The target was a plasmid stabilization protein from Helicobacter: MVVCYSSEFIEQLANIVSFIAQDNQTRADEFSSTLKQKIETIAQMPYRFRQNPILQDKNIRDLIYKGYVVVFAISQDTITILGIFKHNIWKPESLDNKT

The starting binder was a nanobody, numbered sequentially along its chain: QVQLQESGGGLVQPGSSLRLSCAASGFLFEFFNMHWVRQAPGKGPEWVSIIDDNGRRTNYATSVKGRFSISRDNPSKTLYLQMNSLRPEDSAVYYCARDKDAYGPFGPPSVEDLYRGQGTQVTVSS

Folding the sequences together gives this model.
């Protein structure tokens, strides 16, 4: 299985990393590098991650990291990283537009 | 702001080696394919090499294959080009370059679409 990153995820992550970097560049670098390492392990056992509670799809899973939710989709040969969202700032209507 | 700063160029004799470095900042370096591009005076830009986001795949222009080696260190956000057996025709300004988009296809780029740094001069003179 291979991991693919959506443009939405990259943009969202870049915004988060830029926000952290305003306070501490080292913490920003550690945030993104550690997250990428964790994401790269998804392919080993992708179904061990919880189902996304909003979409209720067996193939849509969550990776939780430092108060953020990384949403990914499982297909036959590919793990697609769909986005990253702050855990306590959730709005269902924004996700309904992406089904 | 995307920033790419090359270093390590200089004046060397034919057959010498040089190692170029590129410090990257202002973007998620570890998510992009990176390239080296060179431009000799009065000539158009020439693609030299590509490395993928995790450093597993590399490829080279035929003119440098076997002599040049691209590498990256994602923790330090640094791209490298090891240049061995340098020839006078390798003389150029060398640019570190980023793909237009994150996690793009691994293949020959349109050089015009790459984001380049300011470059470092390499001069190979007998």
């Amino acid at each position: 299985m291979v991991v693919c990153y959506s443009s939405e995820f990259i943009e969202q992550l870049a915004n988060i990393v830029s926000f952290i970097a305003q306070d501490n560049q080292t913490r920003a670098d550690e945030f993104s590098s550690t997250l990428k390492q964790k994401i790269e392990t998804i392919a080993q056992m992708p179904y061990r991650f919880r189902q996304n509670p909003i979409l209720q799809d067996k193939n849509i899973r969550d990776l939780i990291y430092k108060g953020y939710v990384v949403v990914f989709a499982i297909s036959q040969d590919t793990i697609t990283i769909l986005g990253i969202f702050k855990h306590n700032i959730w709005k269902p209507e924004s996700l309904d537009n992406k089904t | 702001q995307v920033q790419l700063q090359e270093s390590g160029g200089g004046l060397v004799q034919p057959g010498s080696s040089l190692r170029l470095s590129c410090a990257a900042s202002g973007f998620l370096f570890e998510f992009f394919n990176m390239h080296w591009v060179r431009q000799a005076p009065g000539k158009g830009p020439e693609w030299v090499s590509i490395i993928d986001d995790n450093g597993r795949r590399t490829n080279y222009a035929t003119s440098v294959k076997g002599r040049f080696s691209i590498s990256r260190d994602n923790p330090s956000k640094t791209l490298y080009l090891q240049m061995n057996s340098l020839r006078p025709e390798d003389s150029a300004v060398y640019y570190c370059a980023r793909d237009k988009d994150a996690y793009g296809p691994f293949g020959p780029p349109s050089v015009e679409d790459l984001y380049r740094g300011q470059g470092t001069q390499v001069t190979v003179s007998s």

All structures and effects on binding were computed rather than measured, so they may be mistaken.

The first design, F31M in the binder, was predicted to bind far more poorly than the starting sequence. F31, in CDR1, had rested against the target's Y5, F9, I10, L13 and K36, a largely hydrophobic patch where strand meets helices. Methionine gave no reliable pose, suggesting that a flexible chain could not stand in for the flat ring.

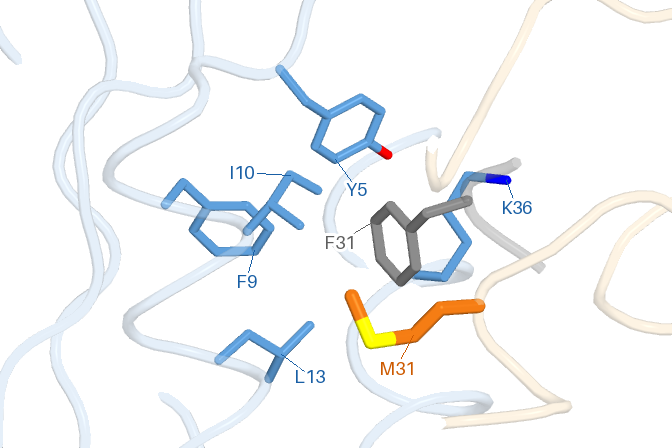
F31M is shown with the old side chain in gray, the new one in orange, and target residues Y5, F9, I10, L13 and K36 in blue. Throughout, dashed lines are the polar contacts of just the one model drawn; the description keeps to bonds found in a majority of the models.

When the binder took on F31I, its predicted engagement with the target was severely impaired. Isoleucine kept the hydrophobic character, but the complex could not be modelled with confidence, perhaps because a shorter, branched side chain fitted the patch badly.

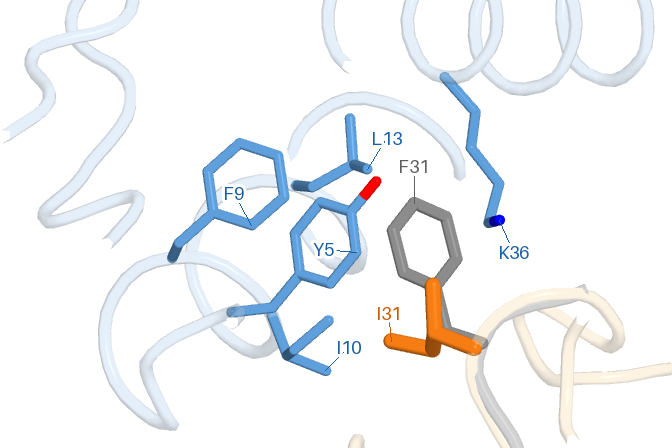
F31I is laid onto the earlier pose, beside target Y5, F9, I10, L13 and K36.

Binding was next computed for E30S/F31D, which hurt it badly. The binder's E30 had hydrogen-bonded to target S32 and leaned against K36, and the variant found no dependable pose. A carboxylate in the hydrophobic patch was a plausible cause, though the two replacements were not separated.

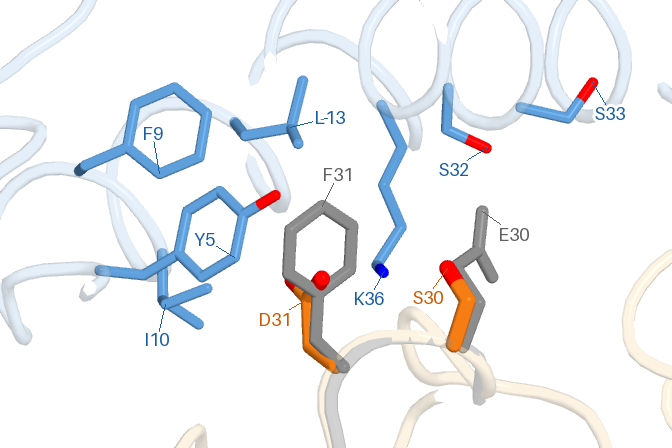
E30S/F31D is laid onto the earlier pose, with target Y5, F9, I10, L13, S32, S33 and K36.

What Y103G did was boost predicted binding. In CDR3, the tyrosine had hydrogen-bonded to the backbone of target V3 and lain against C4 and Y5, whereas glycine only grazed V3 and Y5. Losing contacts did not explain the gain, but a smaller, more flexible residue may have let the loop settle along the target's strand. This design became the parent sequence.

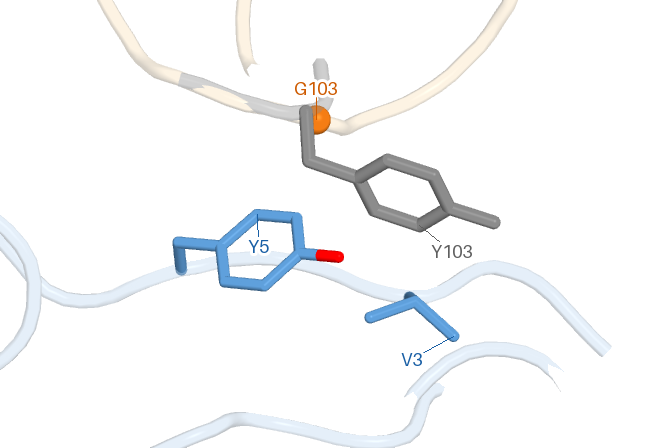
Y103G is shown near target V3 and Y5, with the old binder laid onto the new pose.

Modelled binding under F31V was greatly impaired. In the new parent sequence, F31 still contacted target Y5, I10, L13 and K36. Valine, probably too short to span them, left the binder without a trustworthy placement.

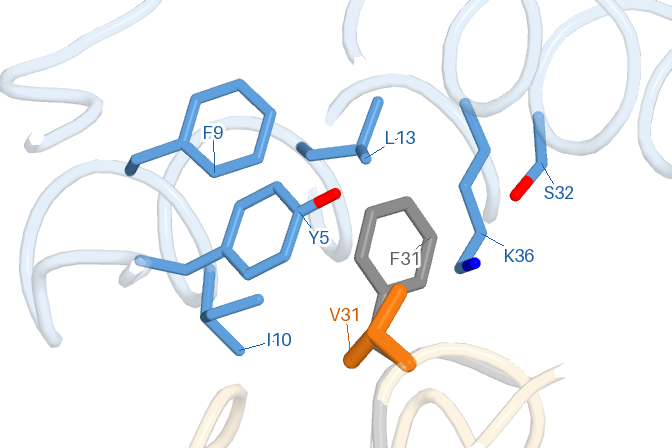
F31V is overlaid on the earlier pose, among target Y5, F9, I10, L13, S32 and K36.

F31L likely made a much poorer binder than the parent sequence. Leucine comes closer than valine to the reach of phenylalanine, yet it too gave no convincing pose. The patch around target Y5 and L13 seemed to need the ring's shape as well as its hydrophobicity.

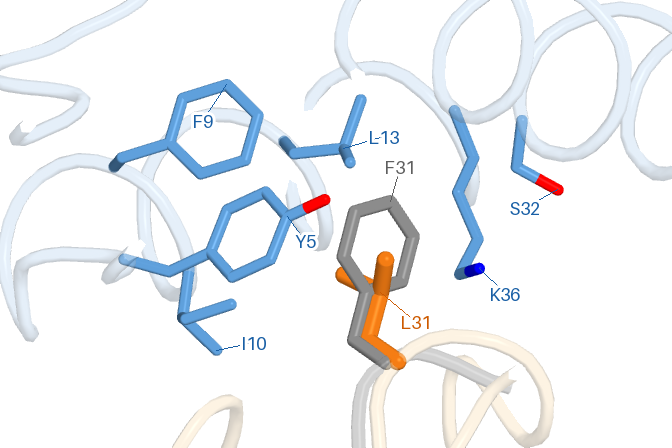
F31L is shown among target Y5, F9, I10, L13, S32 and K36.

Once the binder took on D53N/R56K in CDR2, its expected engagement was enhanced. D53 had formed a salt bridge with target K36 but also sat near the like charge of target E40. Neutral N53 stayed against K36 and hydrogen-bonded to it, plausibly escaping that repulsion, although the binder's N54 lost its own hydrogen bond to K36. Position 56 had no lasting target contact before or after, making D53N the likelier contributor, but neither replacement was tried alone. Both entered the parent sequence.

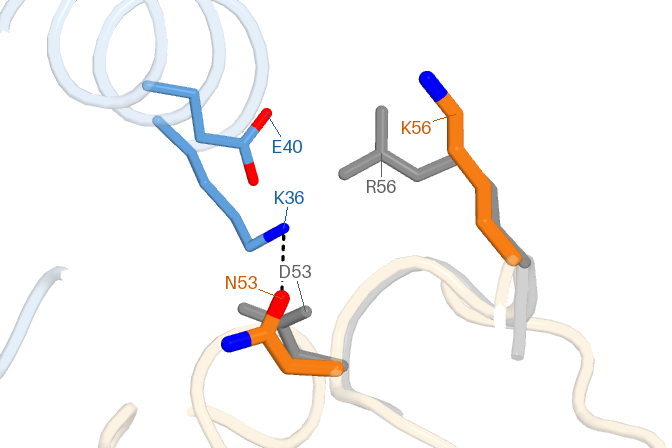
D53N/R56K is shown with target K36 and E40.

F31M was evaluated again on this parent sequence and sharply hurt predicted binding. The ring's contacts with target Y5, I10, L13 and K36 gave way to an uncertain pose, so the changes in CDR2 and CDR3 had apparently not made it dispensable.

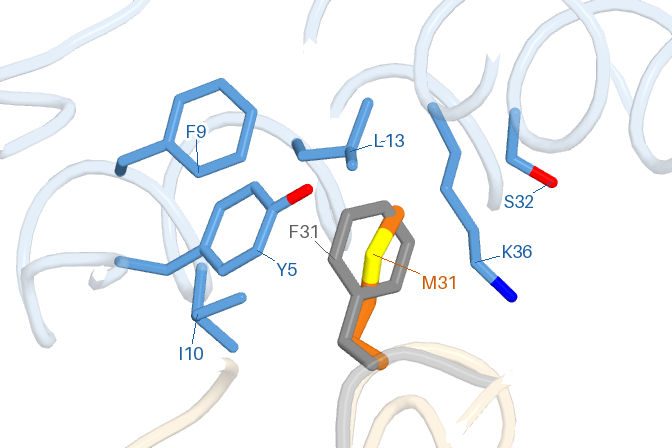
F31M is shown beside target Y5, F9, I10, L13, S32 and K36.

The effect of E30Y/F31I was to reduce computed binding greatly. It removed both the glutamate that bonded to target S32 and the neighboring phenylalanine, and no reliable complex emerged. F31I alone had already done similar damage, so little could be inferred about tyrosine at position 30.

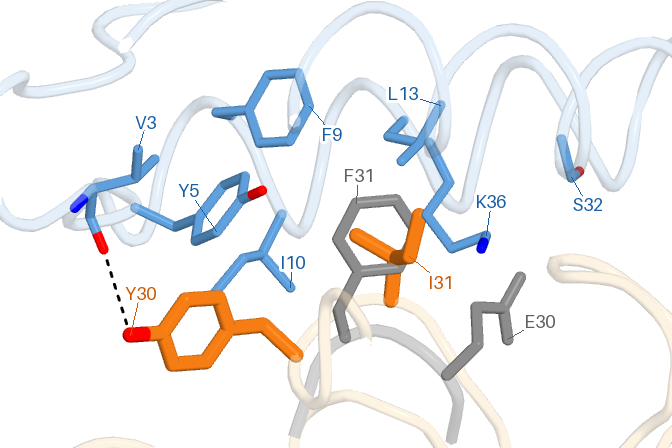
E30Y/F31I is shown with target V3, Y5, F9, I10, L13, S32 and K36.

Under A102E, predicted binding was heavily impaired. The CDR3 alanine had nestled against target Y5 and I10 while making a backbone-to-backbone hydrogen bond with Y5. Glutamate lay against target S7 instead, and the binder's G104 lost its backbone bond to target V3. Binder L28 also traded target I10 for V17, and N53 stopped packing against target K36. A long, charged side chain seemingly could not fit this snug hydrophobic spot and shifted the interface.

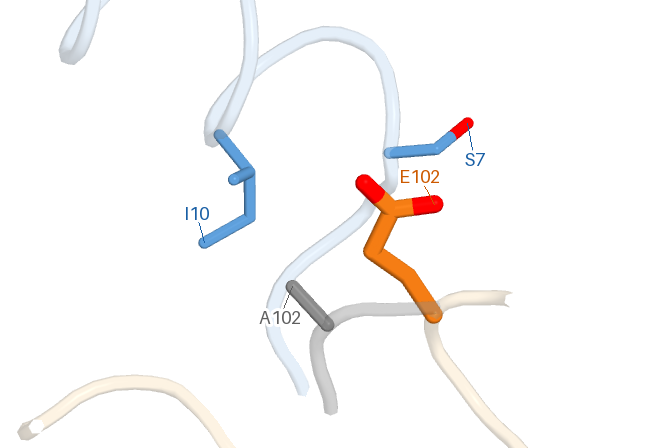
A102E is shown near target S7 and I10, with the old binder laid onto the new pose.

N54K in CDR2 was predicted to give a far poorer binder than the parent sequence. Asparagine had only brushed target K36 and E40. Lysine settled against E40, and the binder's framework K77 gained a salt bridge to target D29. However, binder A102 and G104 lost their backbone bonds to the target strand, and N53 its packing against target K36. The attractive charge pairings may have come at the price of pulling CDR3 out of position.

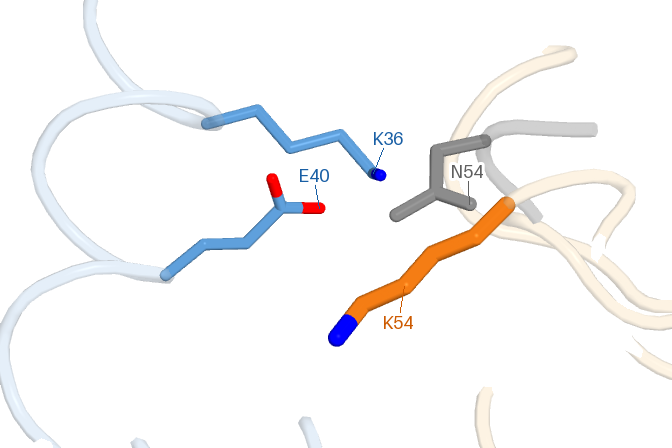
N54K is shown beside target K36 and E40.

When the binder took on P105I, its modelled engagement was impaired. Proline and isoleucine alike made only glancing contact with target V2, while binder N53 lost its packing against target K36. The local contacts offered little explanation, though proline's rigidity may have helped to shape CDR3.

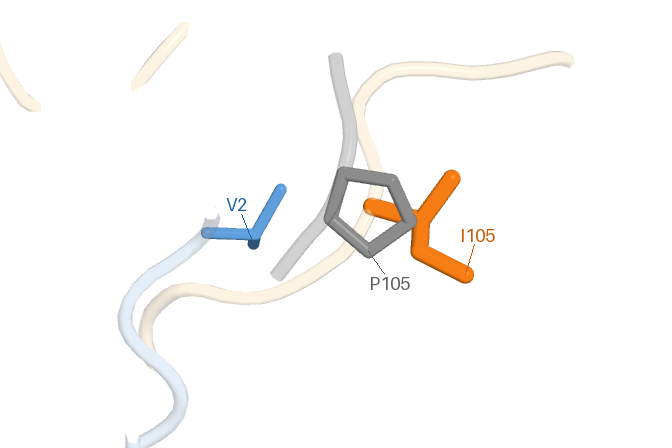
P105I is shown next to target V2.

Binding was computed for G104W, which hurt it severely. Tryptophan lay against target C4, but the glycine's backbone hydrogen bond to V3 was gone. Binder A102 lost both its bond to target Y5 and its packing there, and L28 lost its contact with target I10. The bulky ring probably kept the two backbones apart.

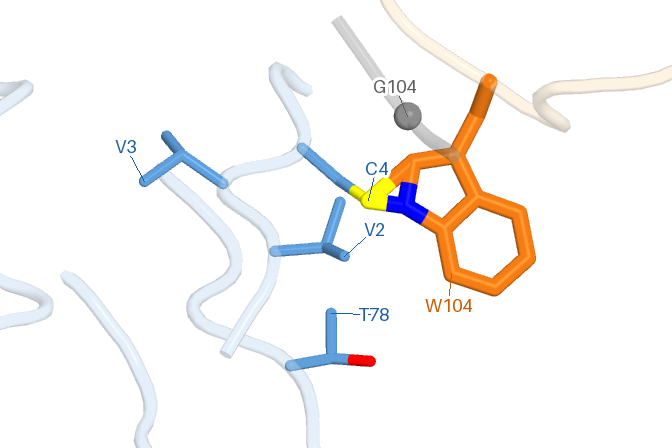
G104W is shown with target V2, V3, C4 and T78.

What the reversion G103Y did was reduce predicted binding. Tyrosine regained its packing against target C4 and Y5, binder L28 reached target V17, and binder K77 paired with target D29. In exchange, A102 and G104 lost their backbone bonds to the target strand, and A102 no longer rested on Y5. This supported the idea that glycine at 103 helped by letting its neighbors approach the strand.

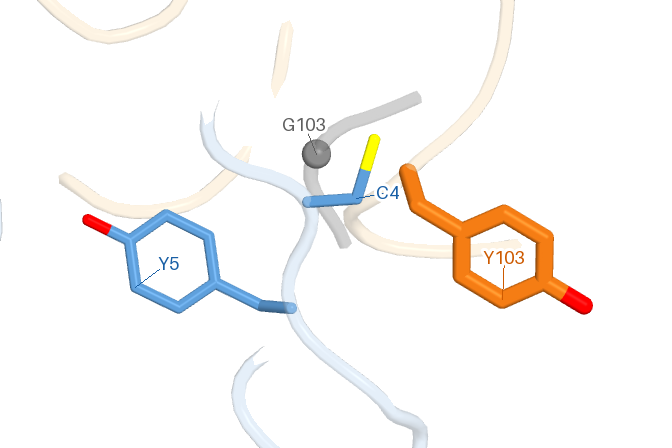
G103Y is shown by target C4 and Y5, with the old binder laid onto the new pose.

Expected binding under F31A was drastically impaired. A methyl group could presumably cover little of the surface that the ring had occupied on target Y5, I10, L13 and K36, and no credible pose was found.

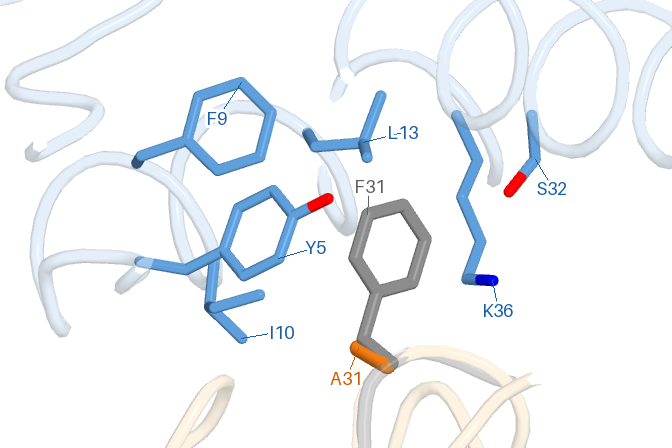
F31A is overlaid on the earlier pose, among target Y5, F9, I10, L13, S32 and K36.

F31V, now alongside the CDR2 replacements, again likely made a far poorer binder than the parent sequence. As before, the binder could not be placed with confidence once the ring was taken from the hydrophobic patch.

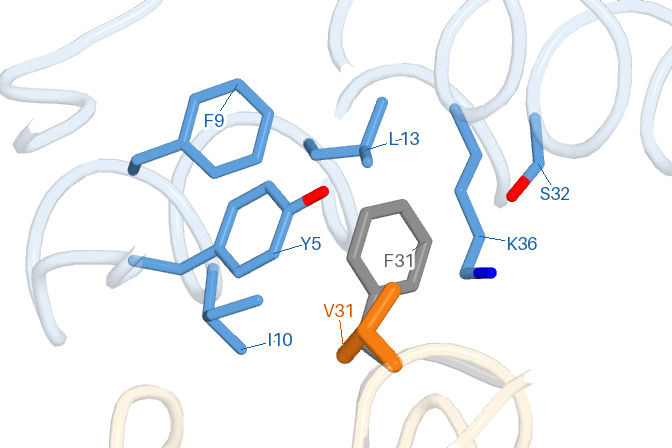
F31V is laid onto the earlier pose, with target Y5, F9, I10, L13, S32 and K36.

When the binder took on D101N in CDR3, its predicted engagement was enhanced, and the replacement was kept. Neither residue touched the target consistently, so direct contacts did not explain the gain. Removing the charge may have favored the loop's bound shape.

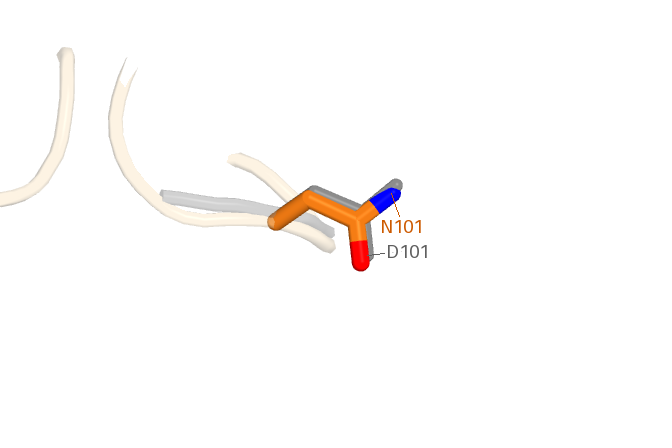
D101N is shown with no target residue close enough to be drawn.

The best design, D53N/R56K/D101N/Y103G, was predicted to bind far better than the starting nanobody: QVQLQESGGGLVQPGSSLRLSCAASGFLFEFFNMHWVRQAPGKGPEWVSIIDNNGKRTNYATSVKGRFSISRDNPSKTLYLQMNSLRPEDSAVYYCARDKNAGGPFGPPSVEDLYRGQGTQVTVSS

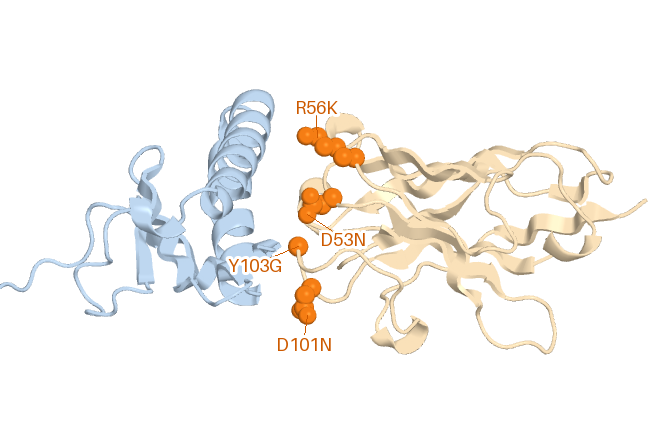
The whole final complex is shown with the target in pale blue, the binder in pale orange and the side chains that differ from the start as orange spheres.

Above all, the predictions favored phenylalanine at binder position 31, set against target Y5, I10, L13 and K36. Every substitute tried, even a hydrophobic one, cost the binder a reliable pose. Nearby, binder L28 covered target I10, L13 and A14, and E30 hydrogen-bonded to target S32, although L28 was never varied and E30 never alone. Facing the opposite charges of target K36 and E40, the favored residues were neutral and polar: in the best design, N53 hydrogen-bonded to K36, and N54 to both.

Along the target strand, the predictions favored small CDR3 residues, with A102 and G104 bonding to the backbone of target Y5 and V3, glycine between them, and N101 and P105 on either side. They argued against glutamate at 102, large aromatics at 103 or 104, and lysine at 54. Each of those gained side-chain contacts, gave up backbone pairing with the strand, and was predicted to bind less well.